Engineer: The target is the CRISPR type III-B/RAMP module-associated protein Cmr5, from the PVC group.

Target sequence: MQNLEQLRARNALDFIHNNAAITGPDGGNILSKLPTMIVADGLLATAAFAKAKGGDFEKTIDNIFTHLKALTITDGIQDLASKGALELQRASSEAIAYANYIKRFGKAKRKEG

Starting minibinder: DVYKLLFKVLEAFLNGDEEYVEEYLDELEDYAKDHGNDDLLRIVRRFQSQDWTFDALLDFFDDVLDLLDDDGDGDDDFFDDEARRRRRRRRRRR

Co-folded model of the target and the binder:
């Protein structure tokens, strides 16, 4: 059984490999900023912005929520919006930790070319 | 192709394929020797000599990334590389 850190790493690696174009100039900015945005603006606000923006931002936020769903933390943005503060903080903490793996592997993938 | 080998080590580790981890680390070691990269060689050999915990793997991954990124700026944020380089050029011209 993989521990949580290895699961985060596996899911982030799969996302980056399947979406290598996201590490380009515009996508690289998204990957670098995403953990900070979740901390500063909150997960729900960041997710709403990402869905409205579309493109690589939406793809990345969709992947974060896929990871959260696989961990049975939430079924999606609407489900999370109906939950209390404790559940939101749990989801936000996991989203931040996971987004940091996406950022780490995105940086390496951009350097790979 | 250091980054490709780095991802291969990570992927082999996550798959539990210790033989492939050893093989890709040997390739990285050979690369470091062939290119005279003593810093990379030290990092690879240190990880080869450790128990392979996931924390040790992540430290190794980050150490290689930091080493290879030093030519740019010493900053791990890739979204401002060009702006930062332009700011450094402007300071030098003052």
């Amino acid at each position: 059984m993989q521990n949580l850190e290895q699961l985060r790493a596996r899911n982030a690696l799969d996302f980056i490999h399947n979406n290598a174009a996201i590490t380009g100039p515009d996508g690289g900015n998204i990957l670098s900023k995403l953990p900070t945005m979740i901390v500063a603006d909150g997960l729900l606000a960041t997710a709403a912005f990402a869905k409205a923006k579309g493109g690589d931002f939406e793809k990345t936020i969709d992947n974060i929520f896929t990871h959260l769903k696989a961990l049975t933390i939430t079924d999606g943005i609407q489900d999370l919006a109906s939950k209390g503060a404790l559940e939101l903080q749990r989801a936000s903490s996991e989203a931040i930790a996971y987004a940091n793996y996406i950022k780490r592997f995105g940086k390496a993938k951009r350097k790979e070319g | 192709d250091v980054y490709k080998l780095l991802f291969k080590v990570l992927e082999a580790f996550l798959n539990g394929d210790e033989e492939y981890v050893e093989e890709y680390l040997d390739e990285l070691e050979d690369y470091a020797k062939d290119h005279g990269n003593d810093d990379l060689l030290r990092i690879v050999r240190r990880f080869q000599s450790q128990d392979w915990t996931f924390d040790a793997l992540l430290d190794f991954f980050d150490d290689v990334l930091d080493l290879l990124d030093d030519d740019g700026d010493g900053d791990d944020d890739f979204f401002d590389d060009e702006a930062r380089r332009r700011r450094r050029r402007r300071r030098r011209r003052r």

Analyst: All structures and binding effects here are predictions and may be mistaken.

Engineer: Do L58Q and F79D leave the binder's affinity intact?

Analyst: No, predicted affinity drops. In binder helix 4, L58 packs against target Y101, whereas glutamine hydrogen-bonds to Y101 and R104. Loop residue F79 rests on target N29 and K33, which aspartate leaves. Either loss of hydrophobic packing could be responsible.

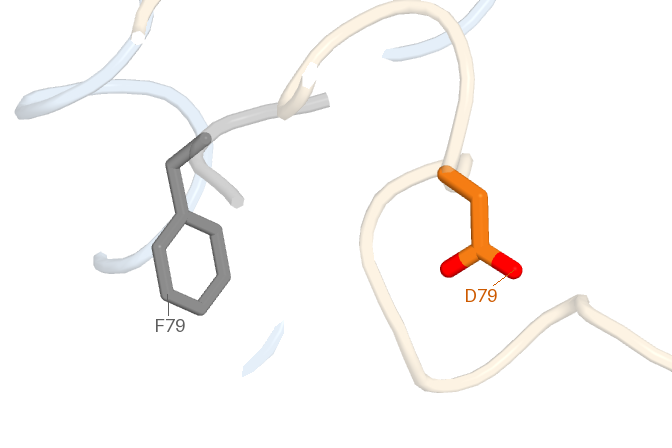
F79D, with the old binder overlaid on the new pose and no target residue near enough to draw; close-ups show old side chains gray, new ones orange and target residues blue. Here and below, any dashes link polar atoms that lie close in one sampled model; the text follows the consensus of the predictions, so the two can differ.

Engineer: Do K4F and D62N help or hurt?

Analyst: They hurt predicted binding. K4, in helix 1, lies against target E112, which phenylalanine only grazes. D62, in helix 4, trades its salt bridge with target R104 for a hydrogen bond. Both remove a charge that complements the target, a plausible cost.

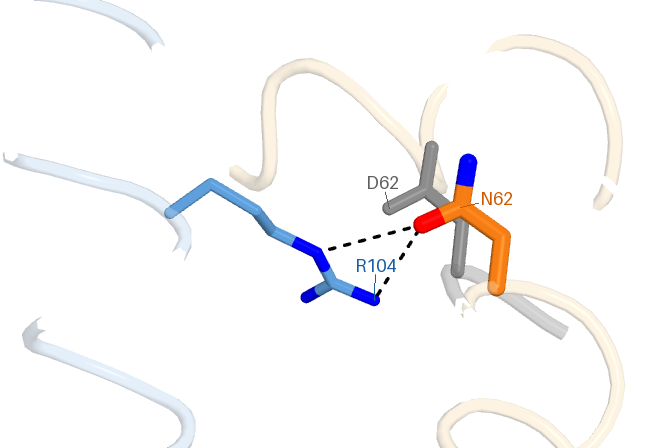
D62N beside target R104.

Engineer: Are L10F, E11Q, F61M and L65E bad news?

Analyst: Yes, predicted binding suffers badly. In helix 1, L10 and E11 touch target L13, and L10 also meets F105. In helix 4, F61 covers target R104, F105 and A108, and L65 meets A108. The variant has no reliable pose, so I cannot single out a culprit.

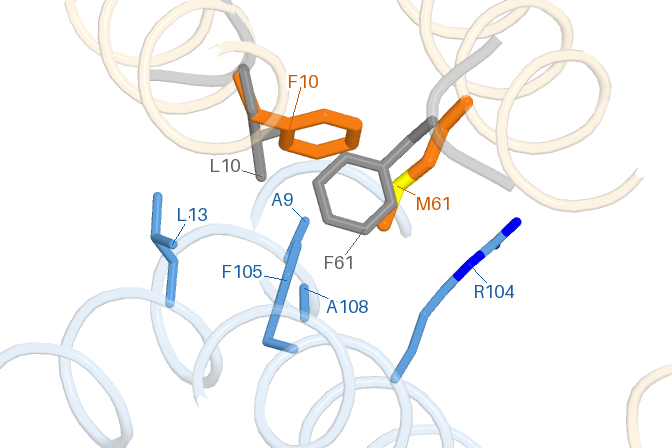
F61M and L10F with target A9, L13, R104, F105 and A108.

Engineer: Say whether D76A and F78E hurt or help.

Analyst: Neither, in the prediction. Loop residue D76 touches target K107, and F78 brushes N29 and R110. Neither replacement holds a contact, suggesting that these contacts matter little.

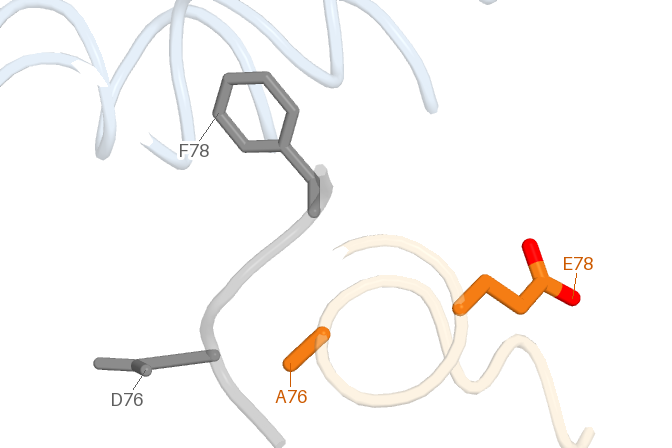
F78E and D76A, with the old binder overlaid on the new pose and no target residue within drawing range.

Engineer: Can you tell me whether L58F and F79L improve affinity?

Analyst: No, predicted affinity falls sharply. The original residues meet target Y101, N29 and K33, but the variant cannot be placed with confidence. Both replacements are hydrophobic, so shape may matter too.

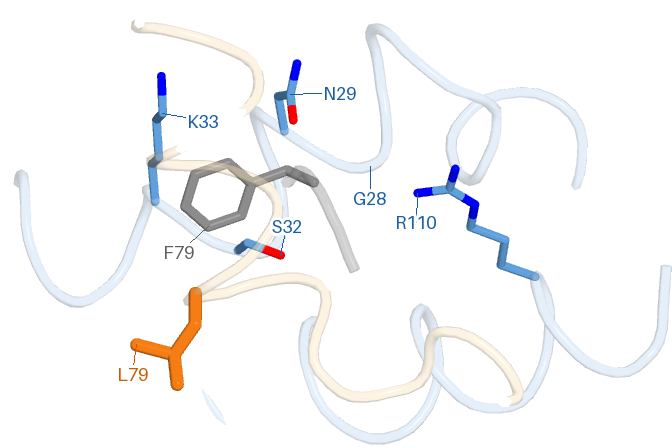
F79L, overlaid on the earlier pose, near target N29, S32, K33 and R110.

Engineer: Does affinity survive F54R and D76Y?

Analyst: No, the predicted loss is large. F54, in helix 4, lies across target E5, Q6 and A9, while D76 touches K107. No dependable pose remains. Arginine may suit that packing site poorly, though tyrosine could also interfere.

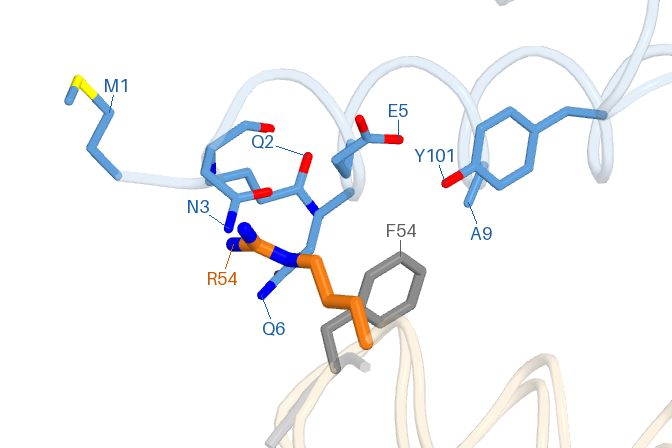
F54R, overlaid on the earlier pose, near target E5, Q6, A9 and Y101.

Engineer: K4H with F78Y: help or harm?

Analyst: Neither, as modelled, although the pose shifts. Histidine keeps lysine's contact with target E112 and adds a hydrogen bond, so a positive charge may be unnecessary there. Tyrosine loses F78's faint contacts.

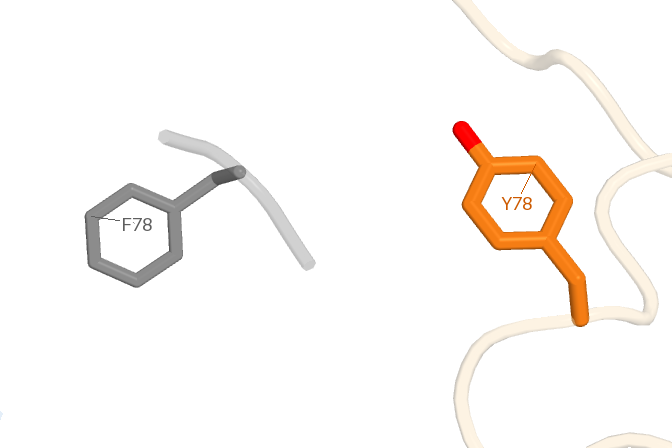
F78Y, with the old binder overlaid on the new pose and no target residue close enough to show.

Engineer: Frankly, do L14N, F54M, L58I and D76T spell trouble?

Analyst: Yes, predicted binding is far weaker. L14, in helix 1, sits on target Q6, A9 and R10, sharing a patch with F54. L58 and D76 meet Y101 and K107. With no trustworthy new pose, the cause is unresolved.

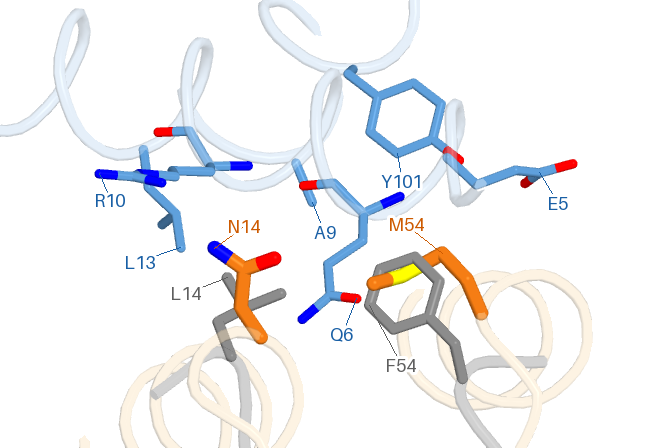
F54M and L14N with target E5, Q6, A9, R10, L13 and Y101.

Engineer: Tell me which way F54Q and F79L move binding.

Analyst: Down, in the prediction. Glutamine still touches target E5 and hydrogen-bonds to its backbone and to Y101, but gives up packing on Q6 and A9. Leucine loses F79's contacts. The new bonds apparently fail to cover those losses.

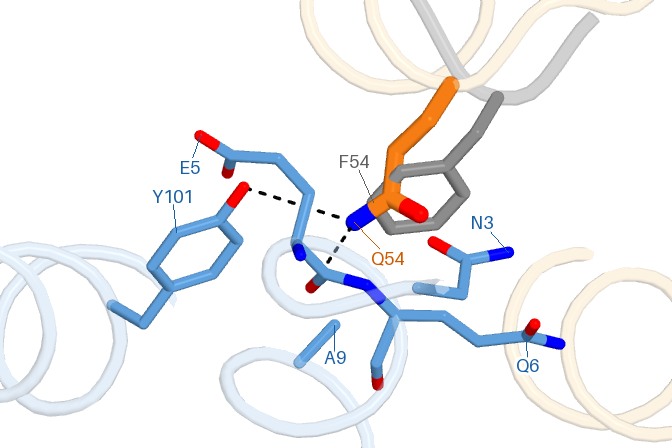
F54Q among target N3, E5, Q6, A9 and Y101.

Engineer: Do D1S and F7L improve affinity?

Analyst: Yes, predicted affinity improves, making this the incumbent. At the binder's N-terminus, serine hydrogen-bonds to target E112's backbone, where aspartate had no stable contact. In helix 1, leucine keeps F7's packing on target A108 and K109 but leaves L13 and F105. Removing an acid near E112 or trimming the ring could explain the gain.

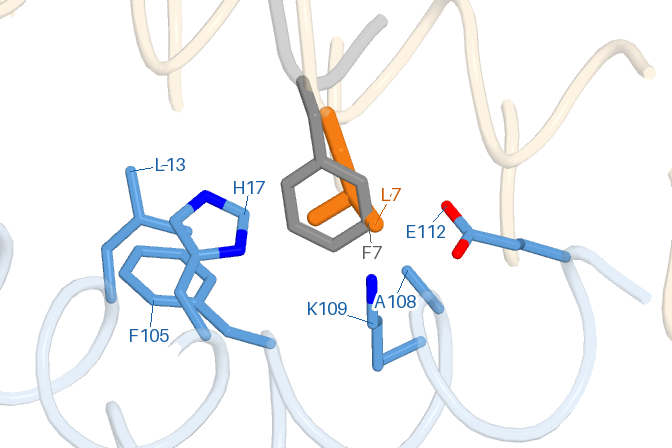
F7L with target L13, F105, A108 and K109.

Engineer: Do Y3F, L10V, D51E and F54L preserve that affinity?

Analyst: Predicted affinity actually rises, and all four carry forward. In helix 1, F3 retains tyrosine's contacts with target A108, K111 and E112, while V10 keeps F105 but releases L13. L54 keeps E5 and Q6, leaving A9 and Y101. Loop position 51 stays out of contact.

Elsewhere, binder L7 and L58 gain packing on target F105, and D69 on K107, while S1 loses its hydrogen bond. Smaller side chains may let the helices settle around F105, but no substitution is isolated.

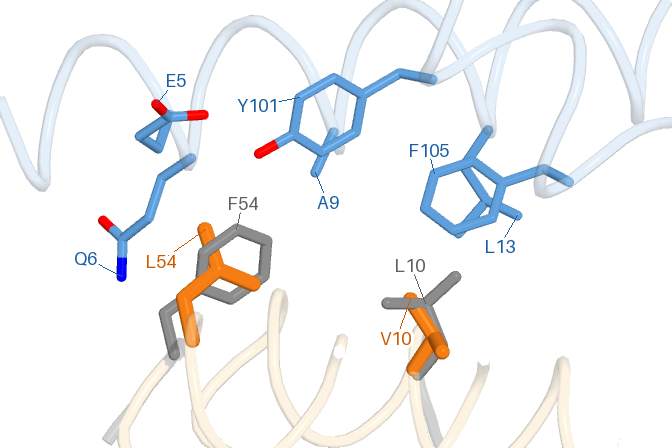
F54L and L10V with target E5, Q6, A9, L13, Y101 and F105.

Engineer: Do L54Q and L65F help or hurt?

Analyst: They hurt predicted binding greatly. Glutamine keeps leucine's contacts and adds hydrogen bonds to target Y101 and the E5 and Q6 backbone. F65 spreads from A108 onto K107 and K111. However, the pose shifts: binder S1 regains its bond, but F3, L58 and D69 lose packing on target A108, F105 and K107, respectively. Local gains may come at the expense of overall fit.

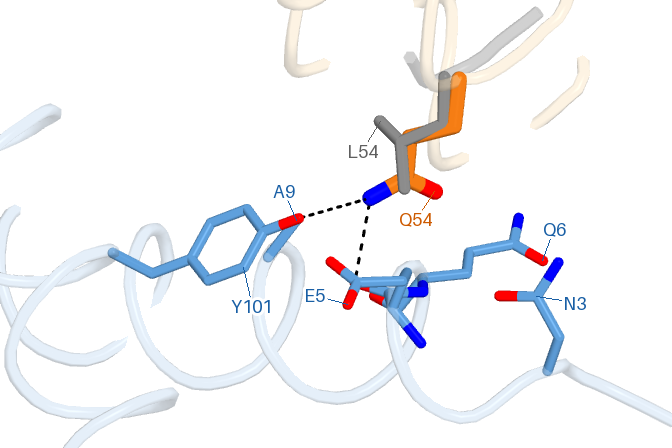
L54Q near target E5, Q6, A9 and Y101.

Engineer: Are S1F and D69E bad for binding?

Analyst: Yes, predicted binding suffers heavily. S1 skims target E112, while phenylalanine finds no lasting contact. Loop residue D69 forms salt bridges with target K107 and K111, but the longer glutamate bridges only K107. That may contribute, though the contacts hardly explain so large a drop.

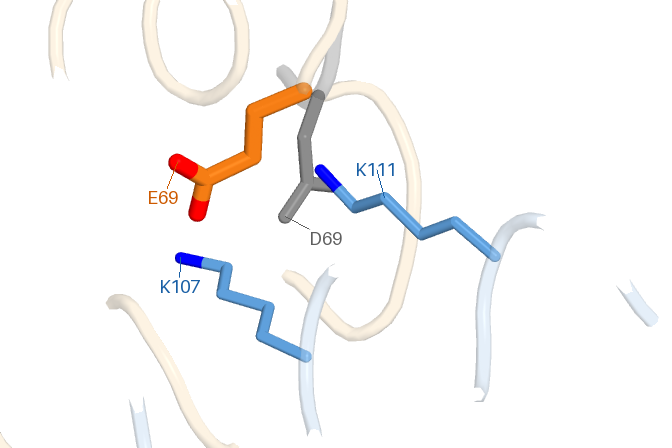
D69E with target K107 and K111.

Engineer: Say whether L54G with D69E helps or hurts.

Analyst: It hurts severely, by prediction. Glycine, which also tends to destabilize helices, replaces leucine's packing on target E5 and Q6 with a faint touch on Q6. E69 contacts both lysines but again bridges only K107. As the pose shifts, binder L14 gains target Q6, while L58 loses R104 and F105.

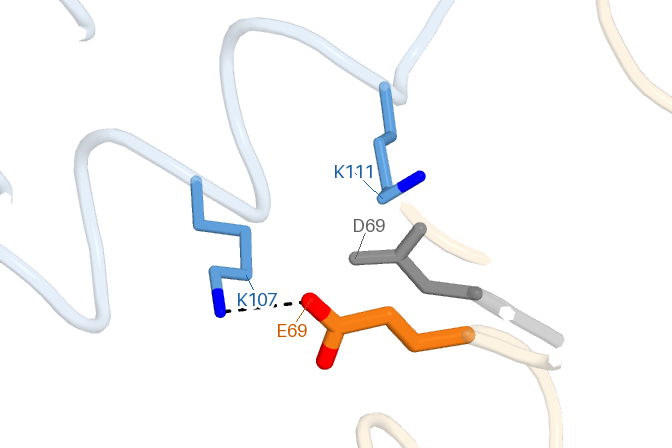
D69E beside target K107 and K111.

Engineer: Is affinity any better with L58M and A83Q?

Analyst: Yes, predicted affinity improves, and both join the incumbent. Methionine packs on target Y101, R104 and F105, as leucine does, and position 83, in helix 5, makes no steady contact either way. The contacts leave the gain unexplained, although flexible methionine may fit more closely.

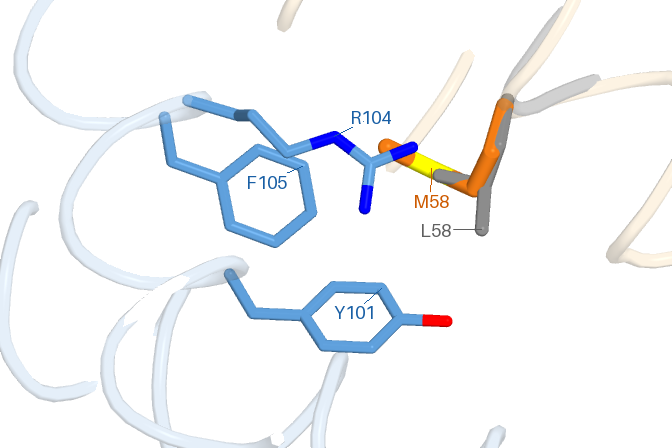
L58M against target Y101, R104 and F105.

Engineer: Does affinity hold with E11K and L54E?

Analyst: No, predicted affinity drops steeply. Position 11 still touches target L13, and position 54 still meets E5 and Q6, but the pose shifts and binder L65 gains K107. Charge is a possible cause: E54 adjoins the acidic E5, and K11 adds positive charge toward a lysine- and arginine-rich surface.

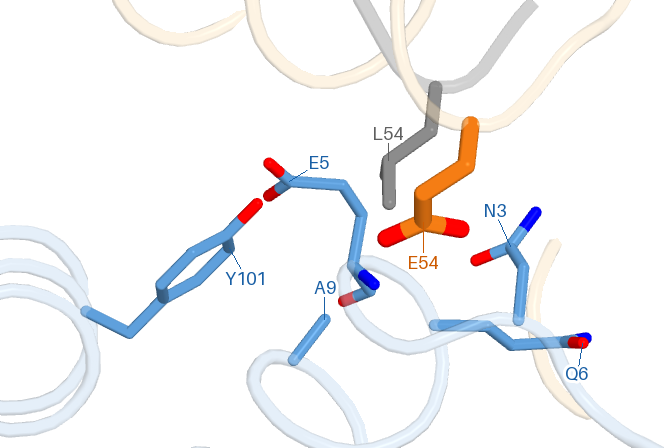
L54E near target E5, Q6, A9 and Y101.

Engineer: Which design comes out best?

Analyst: The incumbent carrying D1S, Y3F, F7L, L10V, D51E, F54L, L58M and A83Q. Its predicted binding is far better than the starting design's, with a confidently modelled interface.

Final sequence: SVFKLLLKVVEAFLNGDEEYVEEYLDELEDYAKDHGNDDLLRIVRRFQSQEWTLDALMDFFDDVLDLLDDDGDGDDDFFDDEQRRRRRRRRRRR

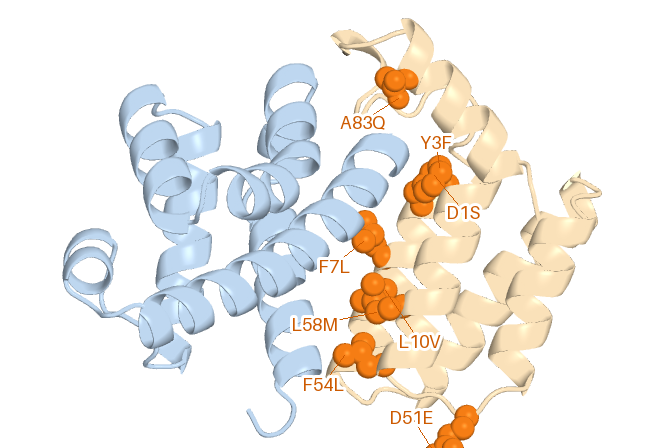
The final complex, with the target pale blue, the binder pale orange and changed side chains as orange spheres.

Engineer: What does this target want from a binder?

Analyst: The predictions favor hydrophobic packing from helices 1 and 4. Binder L7, V10, M58 and F61 surround target F105, while F3 and L65 help cover A108. L14 meets target A9 and R10, and L54 meets E5 and Q6. Moderate size seems to suit positions 7, 10 and 54, and methionine position 58.

Around that core, they favor binder D62 against target R104, D69 between K107 and K111, and lysine or histidine at position 4 beside E112. Binder N15 also hydrogen-bonds to target R10, while positions 76 and 78 appear tolerant.

They disfavor polar, charged or glycine residues at 54, glutamate at 69, and added aromatic bulk at 10, 58 or 65. Every substitution comes with others, so these preferences remain inferences.